The antibody Fv in this study covered a stretch of strands and adjoining loops on a PepSY domain-containing protein from Thermoproteaceae, a surface mixing hydrophobic side chains with threonines and charged groups. All structures and effects described here came from structure prediction, and none was measured.

Target: MYYYEEAPIAAMGRTPAEARVYKYVECSVVEKSATALTAMCKPNTLIKIYKQEGEGVEYVVEFTDTDTGLTEKYRVDLSTAVVIRRYLESRSR

Starting Fv: VH: QVQLQESGPGLVAPSQSLSITCTVSGFSLTSYLMNWVRQPPGKGLEWLGMILQSGSALYNSALKSRLSISKDNSKSQVFLKMNSLHTDDTARYYCARLVGSAMDYWGQGTTLTVSS VL: DIVLTQSPASLSASVGETVTITCRASGNVNNRLAWYQQKQGKSPQLLVYYASKLADGVPSRFSGSGSGTQYSLKINSLQPDDFGSYYCQHSVWLPYTFGGGTKLEIK

The two are predicted to dock like this:
């Protein structure tokens, strides 16, 4: 049973990385390992999740636009990384 | 004046390793994605992989176990390493810049011959 | 992987003629299709990207068209400098793949 308090949508704890990832509905996983995953999502976006080297458990979600080369990074905790990884896998064919 | 130039060993024996360097000028590697492409003699083009602005690399899955792509932004250099060479790896190797999801500038290419 | 099939594999034409080269994709590439020219002994050069946009410096006698799985490169009024090989390439998914090429020879 996974019942917990429901909050208003704006206060549900959805991170900026999650909100951005959920805009992508069609993807293809191009690389994965125990600690990393890369997907190419329409349109022309590479999304990479990887474990950050360091003392704590910290992950990075990178968005790269293949039209411009622009890369934007989000630092996320493990639980968020797991949710994003599962989402990207569910959108992949 | 964007320029890319590959340099490599030319002739290598089977089972050895390849290291090719792409030196760029006229733009910063921190602002663009870079690709590696090869072309066997008399044949078409094969995409090998790319390196992201972050320094992370992606590979053609057929070759991934043997490929490594890296870069040094301060030296304006991108590196291709390939292990366990076969004669089928004989080709001209190109680096290319990615813009608009297409390769707008290519180096001249460097020829690798894998032969006993 | 998306397979790109070019046709014809080769053709002969005279200076001044108009030719069309086609590229068929095994899946929808959503106009993420580029065309390259490769003269013998030289590196590829970008002609067209996004199916129909001319790269900087490319003469207007080149044009790209198509959508979905069917794309074409048209070369009006061939010049001596246009003979060589032509490749299409998609960028909708990884790996990027190229067509097998079309060799354009002088008649």
């Amino acid at each position: 049973m996974y019942y917990y308090e429901e909050a208003p949508i704006a206060a549900m704890g959805r991170t900026p990385a999650e909100a951005r990832v959920y805009k992508y509905v069609e993807c293809s996983v191009v690389e994965k390992s125990a600690t990393a995953l890369t997907a190419m999502c329409k349109p022309n976006t590479l999304i990479k999740i990887y474990k950050q080297e360091g003392e704590g458990v910290e992950y990075v979600v990178e968005f790269t636009d293949t039209d411009t080369g622009l890369t934007e990074k989000y630092r996320v905790d493990l639980s968020t990384a797991v949710v994003i990884r599962r989402y990207l896998e569910s959108r992949s064919r | 004046q964007v320029q890319l130039q590959e340099s490599g060993p030319g002739l290598v024996a089977p089972s050895q390793s390849l290291s090719i360097t792409c030196t760029v000028s006229g733009f910063s590697l921190t602002s663009y994605l870079m690709n590696w492409v090869r072309q066997p003699p008399g044949k078409g083009l094969e995409w090998l992989g790319m390196i992201l602005q972050s320094g992370s690399a992606l590979y053609n899955s057929a070759l991934k176990s043997r490929l490594s792509i890296s870069k040094d932004n301060s030296k304006s250099q991108v590196f291709l390493k390939m292990n366990s060479l076969h004669t089928d790896d004989t080709a001209r190797y190109y680096c290319a810049r990615l813009v608009g999801s297409a390769m707008d500038y290519w180096g001249q290419g460097t020829t690798l011959t894998v032969s006993s | 992987d998306i397979v790109l099939t070019q046709s014809p594999a080769s053709l002969s034409a005279s200076v001044g003629e108009t030719v069309t080269i086609t590229c068929r994709a095994s899946g929808n590439v959503n106009n993420r299709l580029a065309w390259y020219q490769q003269k013998q002994g030289k590196s590829p050069q970008l002609l067209v990207y996004y199916a129909s946009k001319l790269a900087d410096g490319v003469p207007s006698r080149f044009s790209g068209s198509g959508s979905g799985t069917q794309y074409s490169l048209k070369i009006n009024s061939l010049q001596p400098d246009d003979f060589g090989s032509y490749y299409c390439q998609h960028s909708v998914w990884l790996p990027y793949t190229f067509g097998g090429g079309t060799k354009l020879e002088i008649k």

Antibody residues are marked HC (heavy chain) or LC (light chain) and numbered sequentially along each chain; unmarked residues are the target's. CDR-L3 lay across the strands around S28, V30 and M40, and CDR-H2 reached L46, K48 and T71. CDR-H3, CDR-L1 and CDR-L2 converged on the loop bearing T66 and D67. Each candidate was compared with the template, the best design up to that point.

## Candidate 1: HC L33I and LC W93R

With HC L33I and LC W93R, the candidate ranked far lower. HC L33 in CDR-H1 had rested against T64 and T66, while LC W93 in CDR-L3 covered E26, C27, S28, M40 and K42. No reliable complex emerged. Trading a broad ring for a flexible cation may have been costly, but the two effects could not be separated.

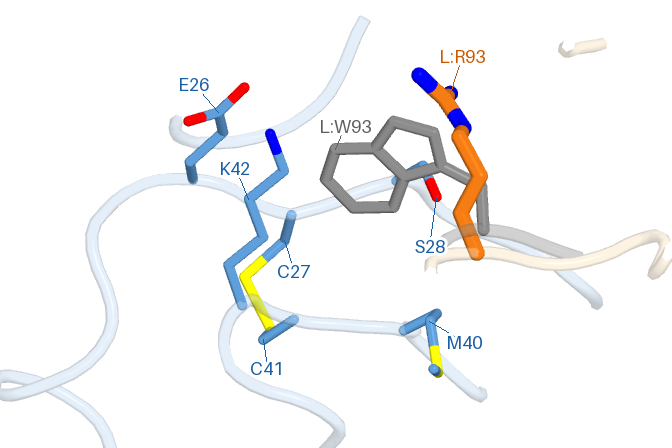
LC W93R near E26, S28, M40 and K42, with the old side chain gray, the new one orange and target residues blue. The close-ups each come from a single predicted structure, whose polar contacts are dashed; the text counts only contacts that most of the models share.

## Candidate 2: HC L33V and HC G100S

Pairing HC L33V with HC G100S was computed to be strongly unfavorable. Valine shortened the side chain facing T64 and T66, and serine replaced a CDR-H3 glycine whose backbone hydrogen-bonded to that of D67. The Fv could not be placed with confidence, and either substitution might have been responsible.

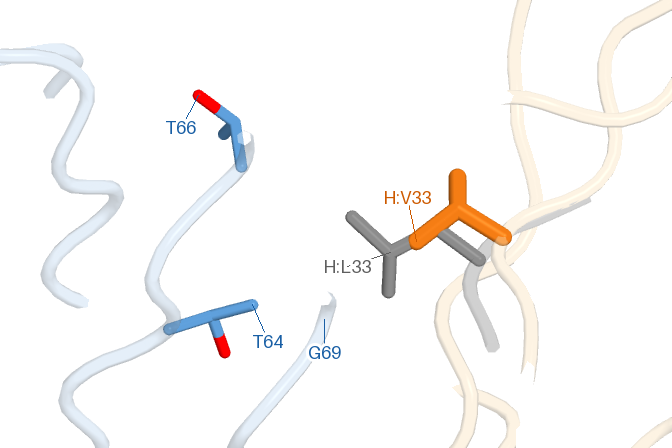
HC L33V beside T64, T66 and G69.

## Candidate 3: LC Y96K

LC Y96K sharply reduced predicted binding. This CDR-L3 tyrosine had only grazed M40 and T66, so its contacts hardly explained why the binding mode became uncertain. Position 96 typically lies where the two antibody chains meet, and lysine may have disturbed the support beneath the loops.

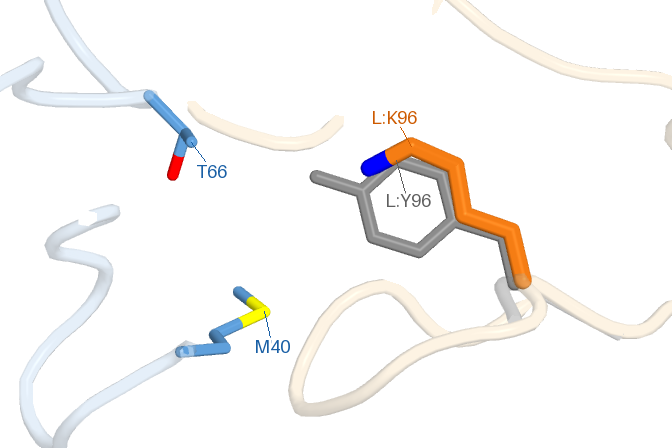
LC Y96K, overlaid on the template's pose, near M40 and T66.

## Candidate 4: HC A57R and LC L94M

The combination of HC A57R and LC L94M ranked far below the template. HC A57 in CDR-H2 had been marginally in contact with E31, and LC L94 in CDR-L3 sat against the hydrophobic V30 and M40. Although arginine could in principle pair with E31 and methionine remains nonpolar, no dependable arrangement was found to show which was at fault.

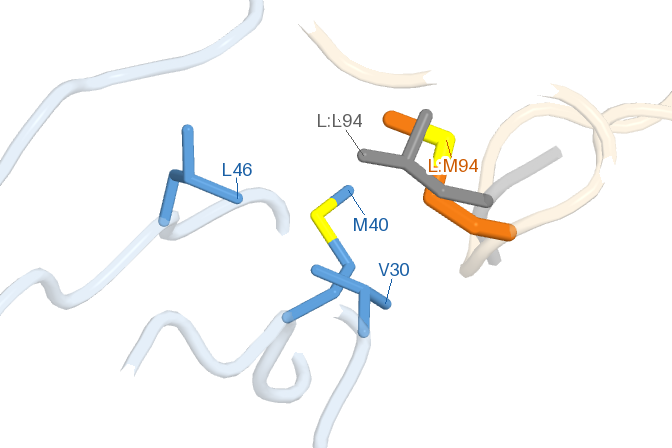
LC L94M beside V30, M40 and L46.

## Candidate 5: HC L33F

HC L33F alone was predicted to bind much more weakly. Leucine's contacts with T64 and T66 gave way to an uncertain complex. Together with the isoleucine and valine candidates, this suggested a space suited to leucine's shape, though only phenylalanine was tested in isolation.

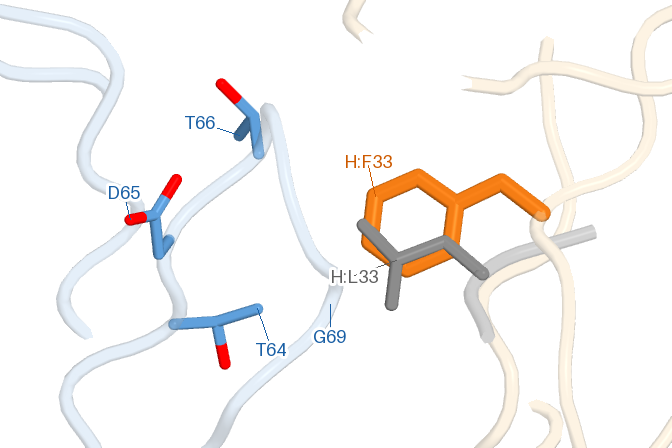
HC L33F near T64, D65, T66 and G69.

## Candidate 6: HC G100R

Predicted binding improved with HC G100R, which became part of the template. Arginine retained glycine's backbone hydrogen bond to D67 but formed no salt bridge, and LC R32 lost its contact with N44. These contacts did not account for the gain. One possibility is that replacing a flexible glycine steadied CDR-H3.

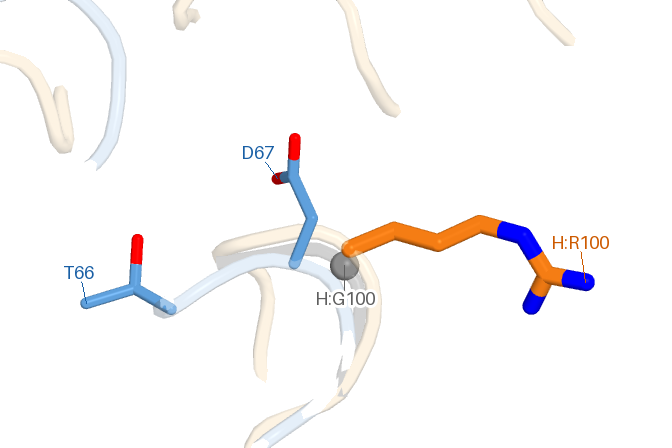
HC G100R next to T66 and D67.

## Candidate 7: LC W93F

LC W93F ranked higher and was carried forward. Phenylalanine still covered E26, C27, S28, M40 and K42, giving up only the contact that tryptophan had by then made with the target's R93. Meanwhile, HC S101 settled against T66, the backbone of LC N28 hydrogen-bonded to K42, and LC R32 regained N44. The smaller ring may have let neighboring loops sit closer.

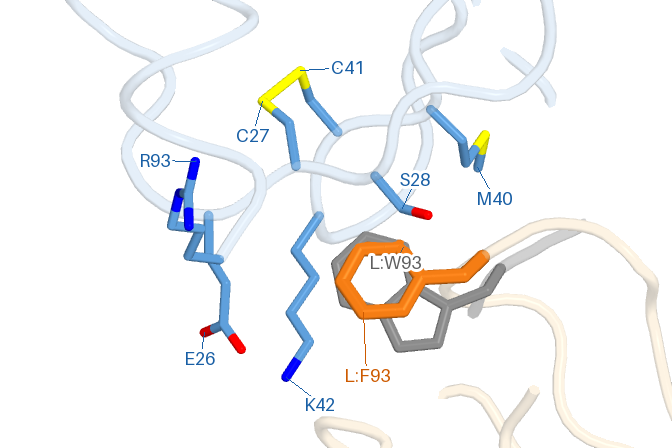
LC W93F among E26, C27, S28, M40, K42 and the target's R93.

## Candidate 8: LC R32K

Exchanging one cation for another, LC R32K was computed to be highly unfavorable. The CDR-L1 arginine had lain against P43 and N44 while forming a salt bridge with D67. Lysine kept the bridge but traded that packing for a hydrogen bond to the P43 backbone. HC S101 lost its packing and a hydrogen bond with T66, and LC F93 lost E26. Arginine's flat guanidinium group apparently offered more than charge.

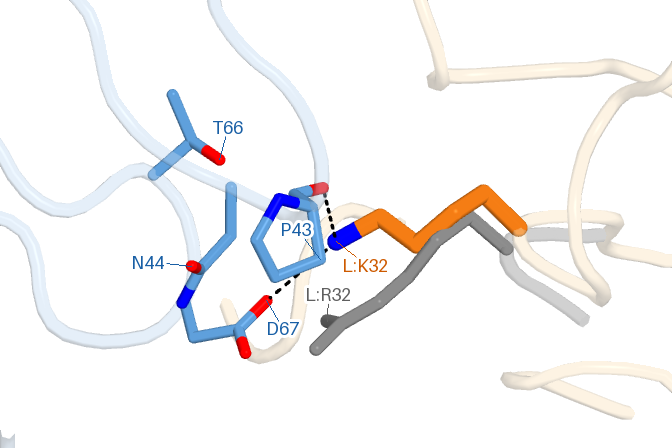
LC R32K near P43, N44, T66 and D67.

## Candidate 9: HC Q53P and HC S56T

Together, HC Q53P and HC S56T in CDR-H2 were predicted to bind more tightly, and both entered the template. Proline stayed against G69 but gave up glutamine's hydrogen bonds to the G69 and T71 backbone. Threonine preserved serine's hydrogen bond to K48 and added packing there. HC L52 gained contacts with L46 and T64, and HC S54 hydrogen-bonded to E62, although LC R32 again left N44. A better-seated loop seemed to outweigh the losses, but neither substitution could be credited alone.

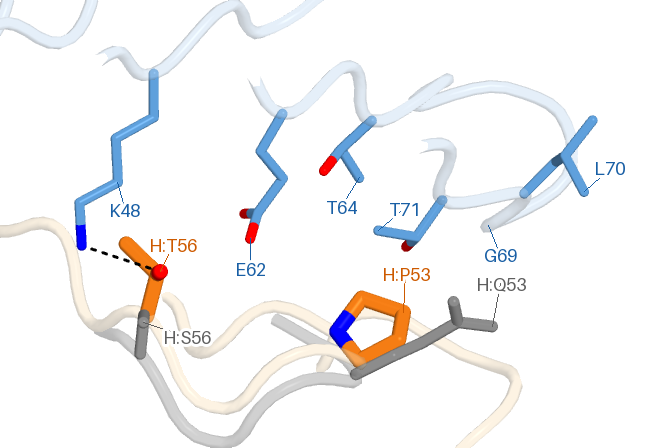
HC Q53P and HC S56T with K48, E62, T64, G69 and T71.

## Candidate 10: HC R100H

HC R100H left predicted binding essentially unchanged, so arginine stayed. Histidine made the same backbone hydrogen bond to D67. Since histidine is mostly neutral, arginine's earlier benefit probably did not depend on charge.

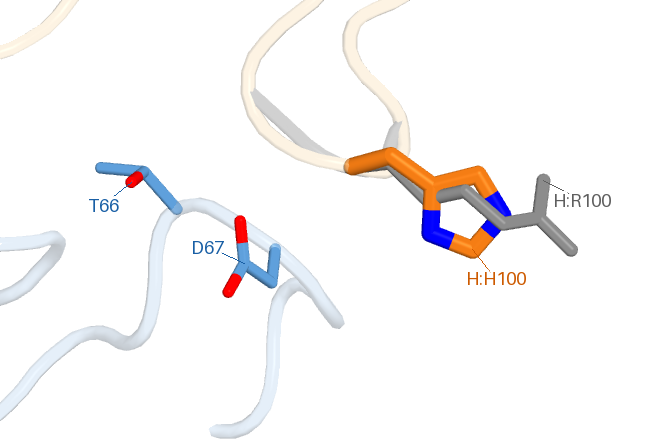
HC R100H next to T66 and D67.

## Candidate 11: HC V99K

The HC V99K candidate ranked about level with the template and was not adopted. Valine and lysine alike only brushed T66 and D67 from CDR-H3. Placing a cation near an aspartate did not produce a salt bridge.

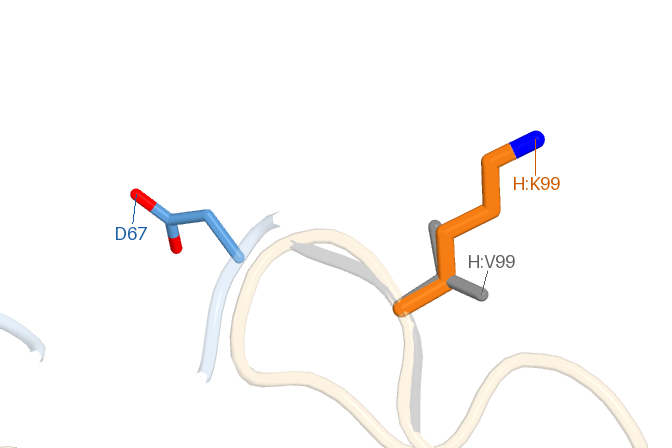
HC V99K near D67.

## Candidate 12: HC S101L

Predicted binding fell steeply with HC S101L. This CDR-H3 serine had nestled against T66 and hydrogen-bonded to both T66 and D67 through its hydroxyl and backbone. With leucine, the complex could not be modelled reliably, plausibly because a bulky side chain without a hydroxyl did not fit this tight polar site.

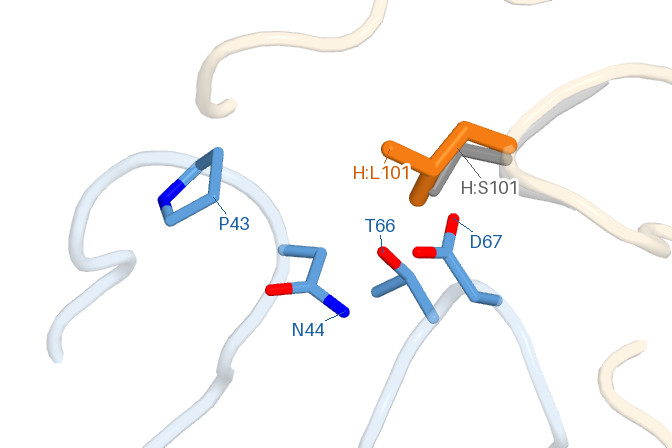
HC S101L, overlaid on the template's pose, near P43, N44, T66 and D67.

## Candidate 13: LC R32L

LC R32L ranked lower. Leucine touched N44 but lost arginine's P43 contact and D67 salt bridge. HC S101 exchanged a hydrogen bond to the T66 backbone for one to N44, and LC N28 released K42, while LC L94 gained M40. The drop was milder than lysine's had been in an earlier template, so the salt bridge was not the whole explanation. Both replacements disturbed HC S101, suggesting that arginine helped organize this site.

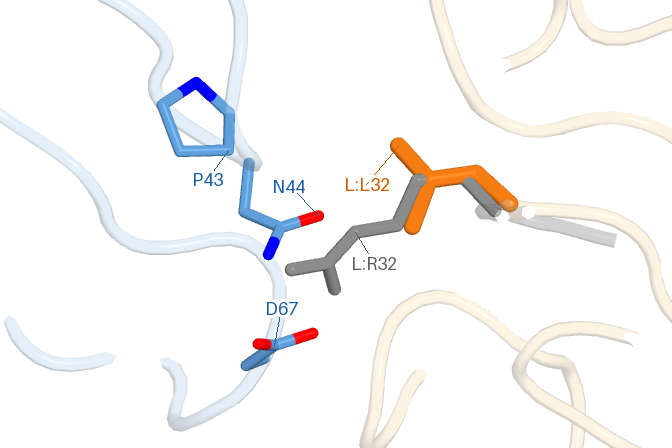
LC R32L near P43, N44 and D67.

## Candidate 14: LC F93Y

LC F93Y was computed to be roughly neutral, and phenylalanine was retained. Tyrosine kept C27, S28 and K42, lost E26 and M40, and reached the target's R93, while HC L58 gained V30. The changes appeared to offset one another, and the added hydroxyl found no hydrogen bond.

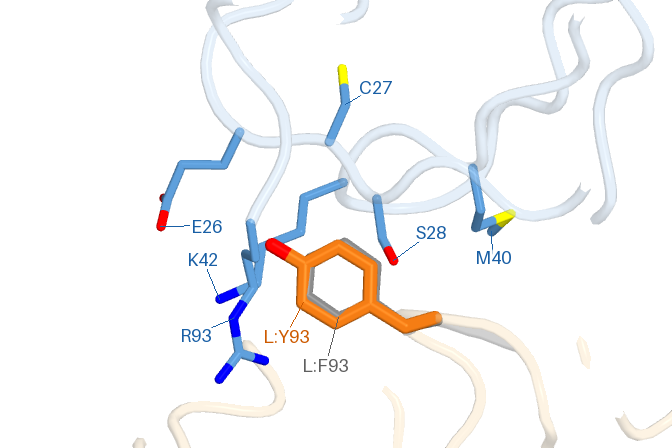
LC F93Y among E26, C27, S28, M40, K42 and the target's R93.

## Candidate 15: HC P53M

With HC P53M, the Fv was predicted to bind more weakly. Methionine added L70 to proline's G69 contact, HC L33 shifted from T64 to G69, and LC R32 recovered N44. However, HC L52 lost L46 and T64, suggesting that proline's value lay in shaping CDR-H2 for its neighbors.

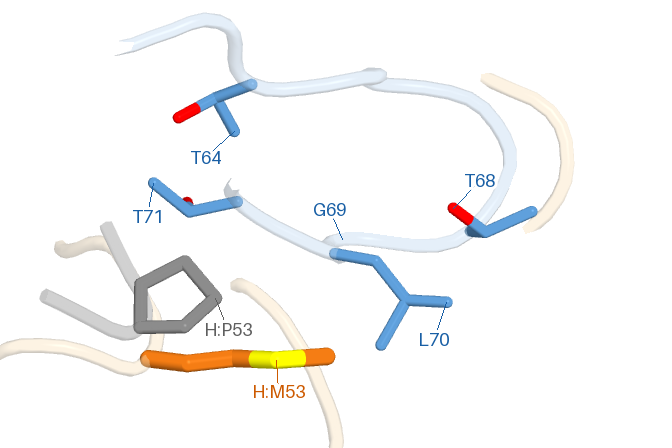
HC P53M near T64, G69, L70 and T71.

## The resulting Fv

The best design was candidate 9, carrying HC Q53P, HC S56T, HC G100R and LC W93F. It ranked far higher than the starting Fv, with a confidently predicted interface.

Final Fv: VH: QVQLQESGPGLVAPSQSLSITCTVSGFSLTSYLMNWVRQPPGKGLEWLGMILPSGTALYNSALKSRLSISKDNSKSQVFLKMNSLHTDDTARYYCARLVRSAMDYWGQGTTLTVSS VL: DIVLTQSPASLSASVGETVTITCRASGNVNNRLAWYQQKQGKSPQLLVYYASKLADGVPSRFSGSGSGTQYSLKINSLQPDDFGSYYCQHSVFLPYTFGGGTKLEIK

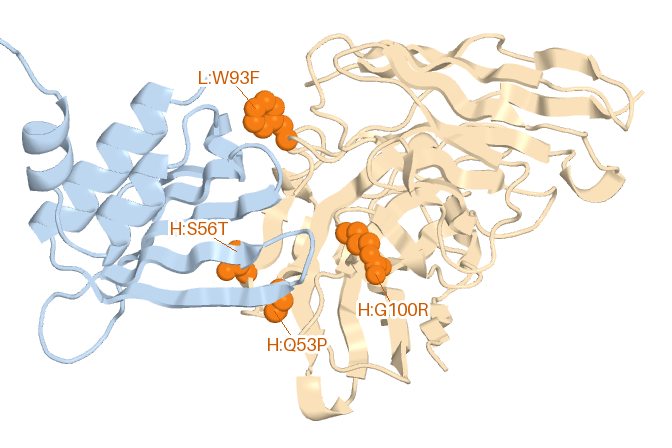
The final complex, with the target pale blue, the Fv pale orange and side chains that differ from the start as orange spheres.

## What the predictions favored

Around T66 and D67, the predictions favored a small hydrogen-bonding serine at HC 101 and arginine at LC 32, with LC Y50 also bonding to D67. HC 100 bound through its backbone, and arginine or histidine served about equally well.

On the strands, the preference was for a single aromatic ring at LC 93, over C27, S28 and K42. Leucines supplied much of the remaining packing: HC 33 against T64 and T66, HC 52 and HC 58 against L46, and LC 94 against V30. In CDR-H2, proline at HC 53 with threonine at HC 56 was favored, accompanied by hydrogen bonds to E62 and K48.

The changes to avoid, by these predictions, were hydrophobic bulk at HC 101, phenylalanine at HC 33, methionine at HC 53, lysine at LC 96, and lysine or leucine at LC 32. Overall, side chains that preserved their neighbors' fit appeared to matter more than added charge or size.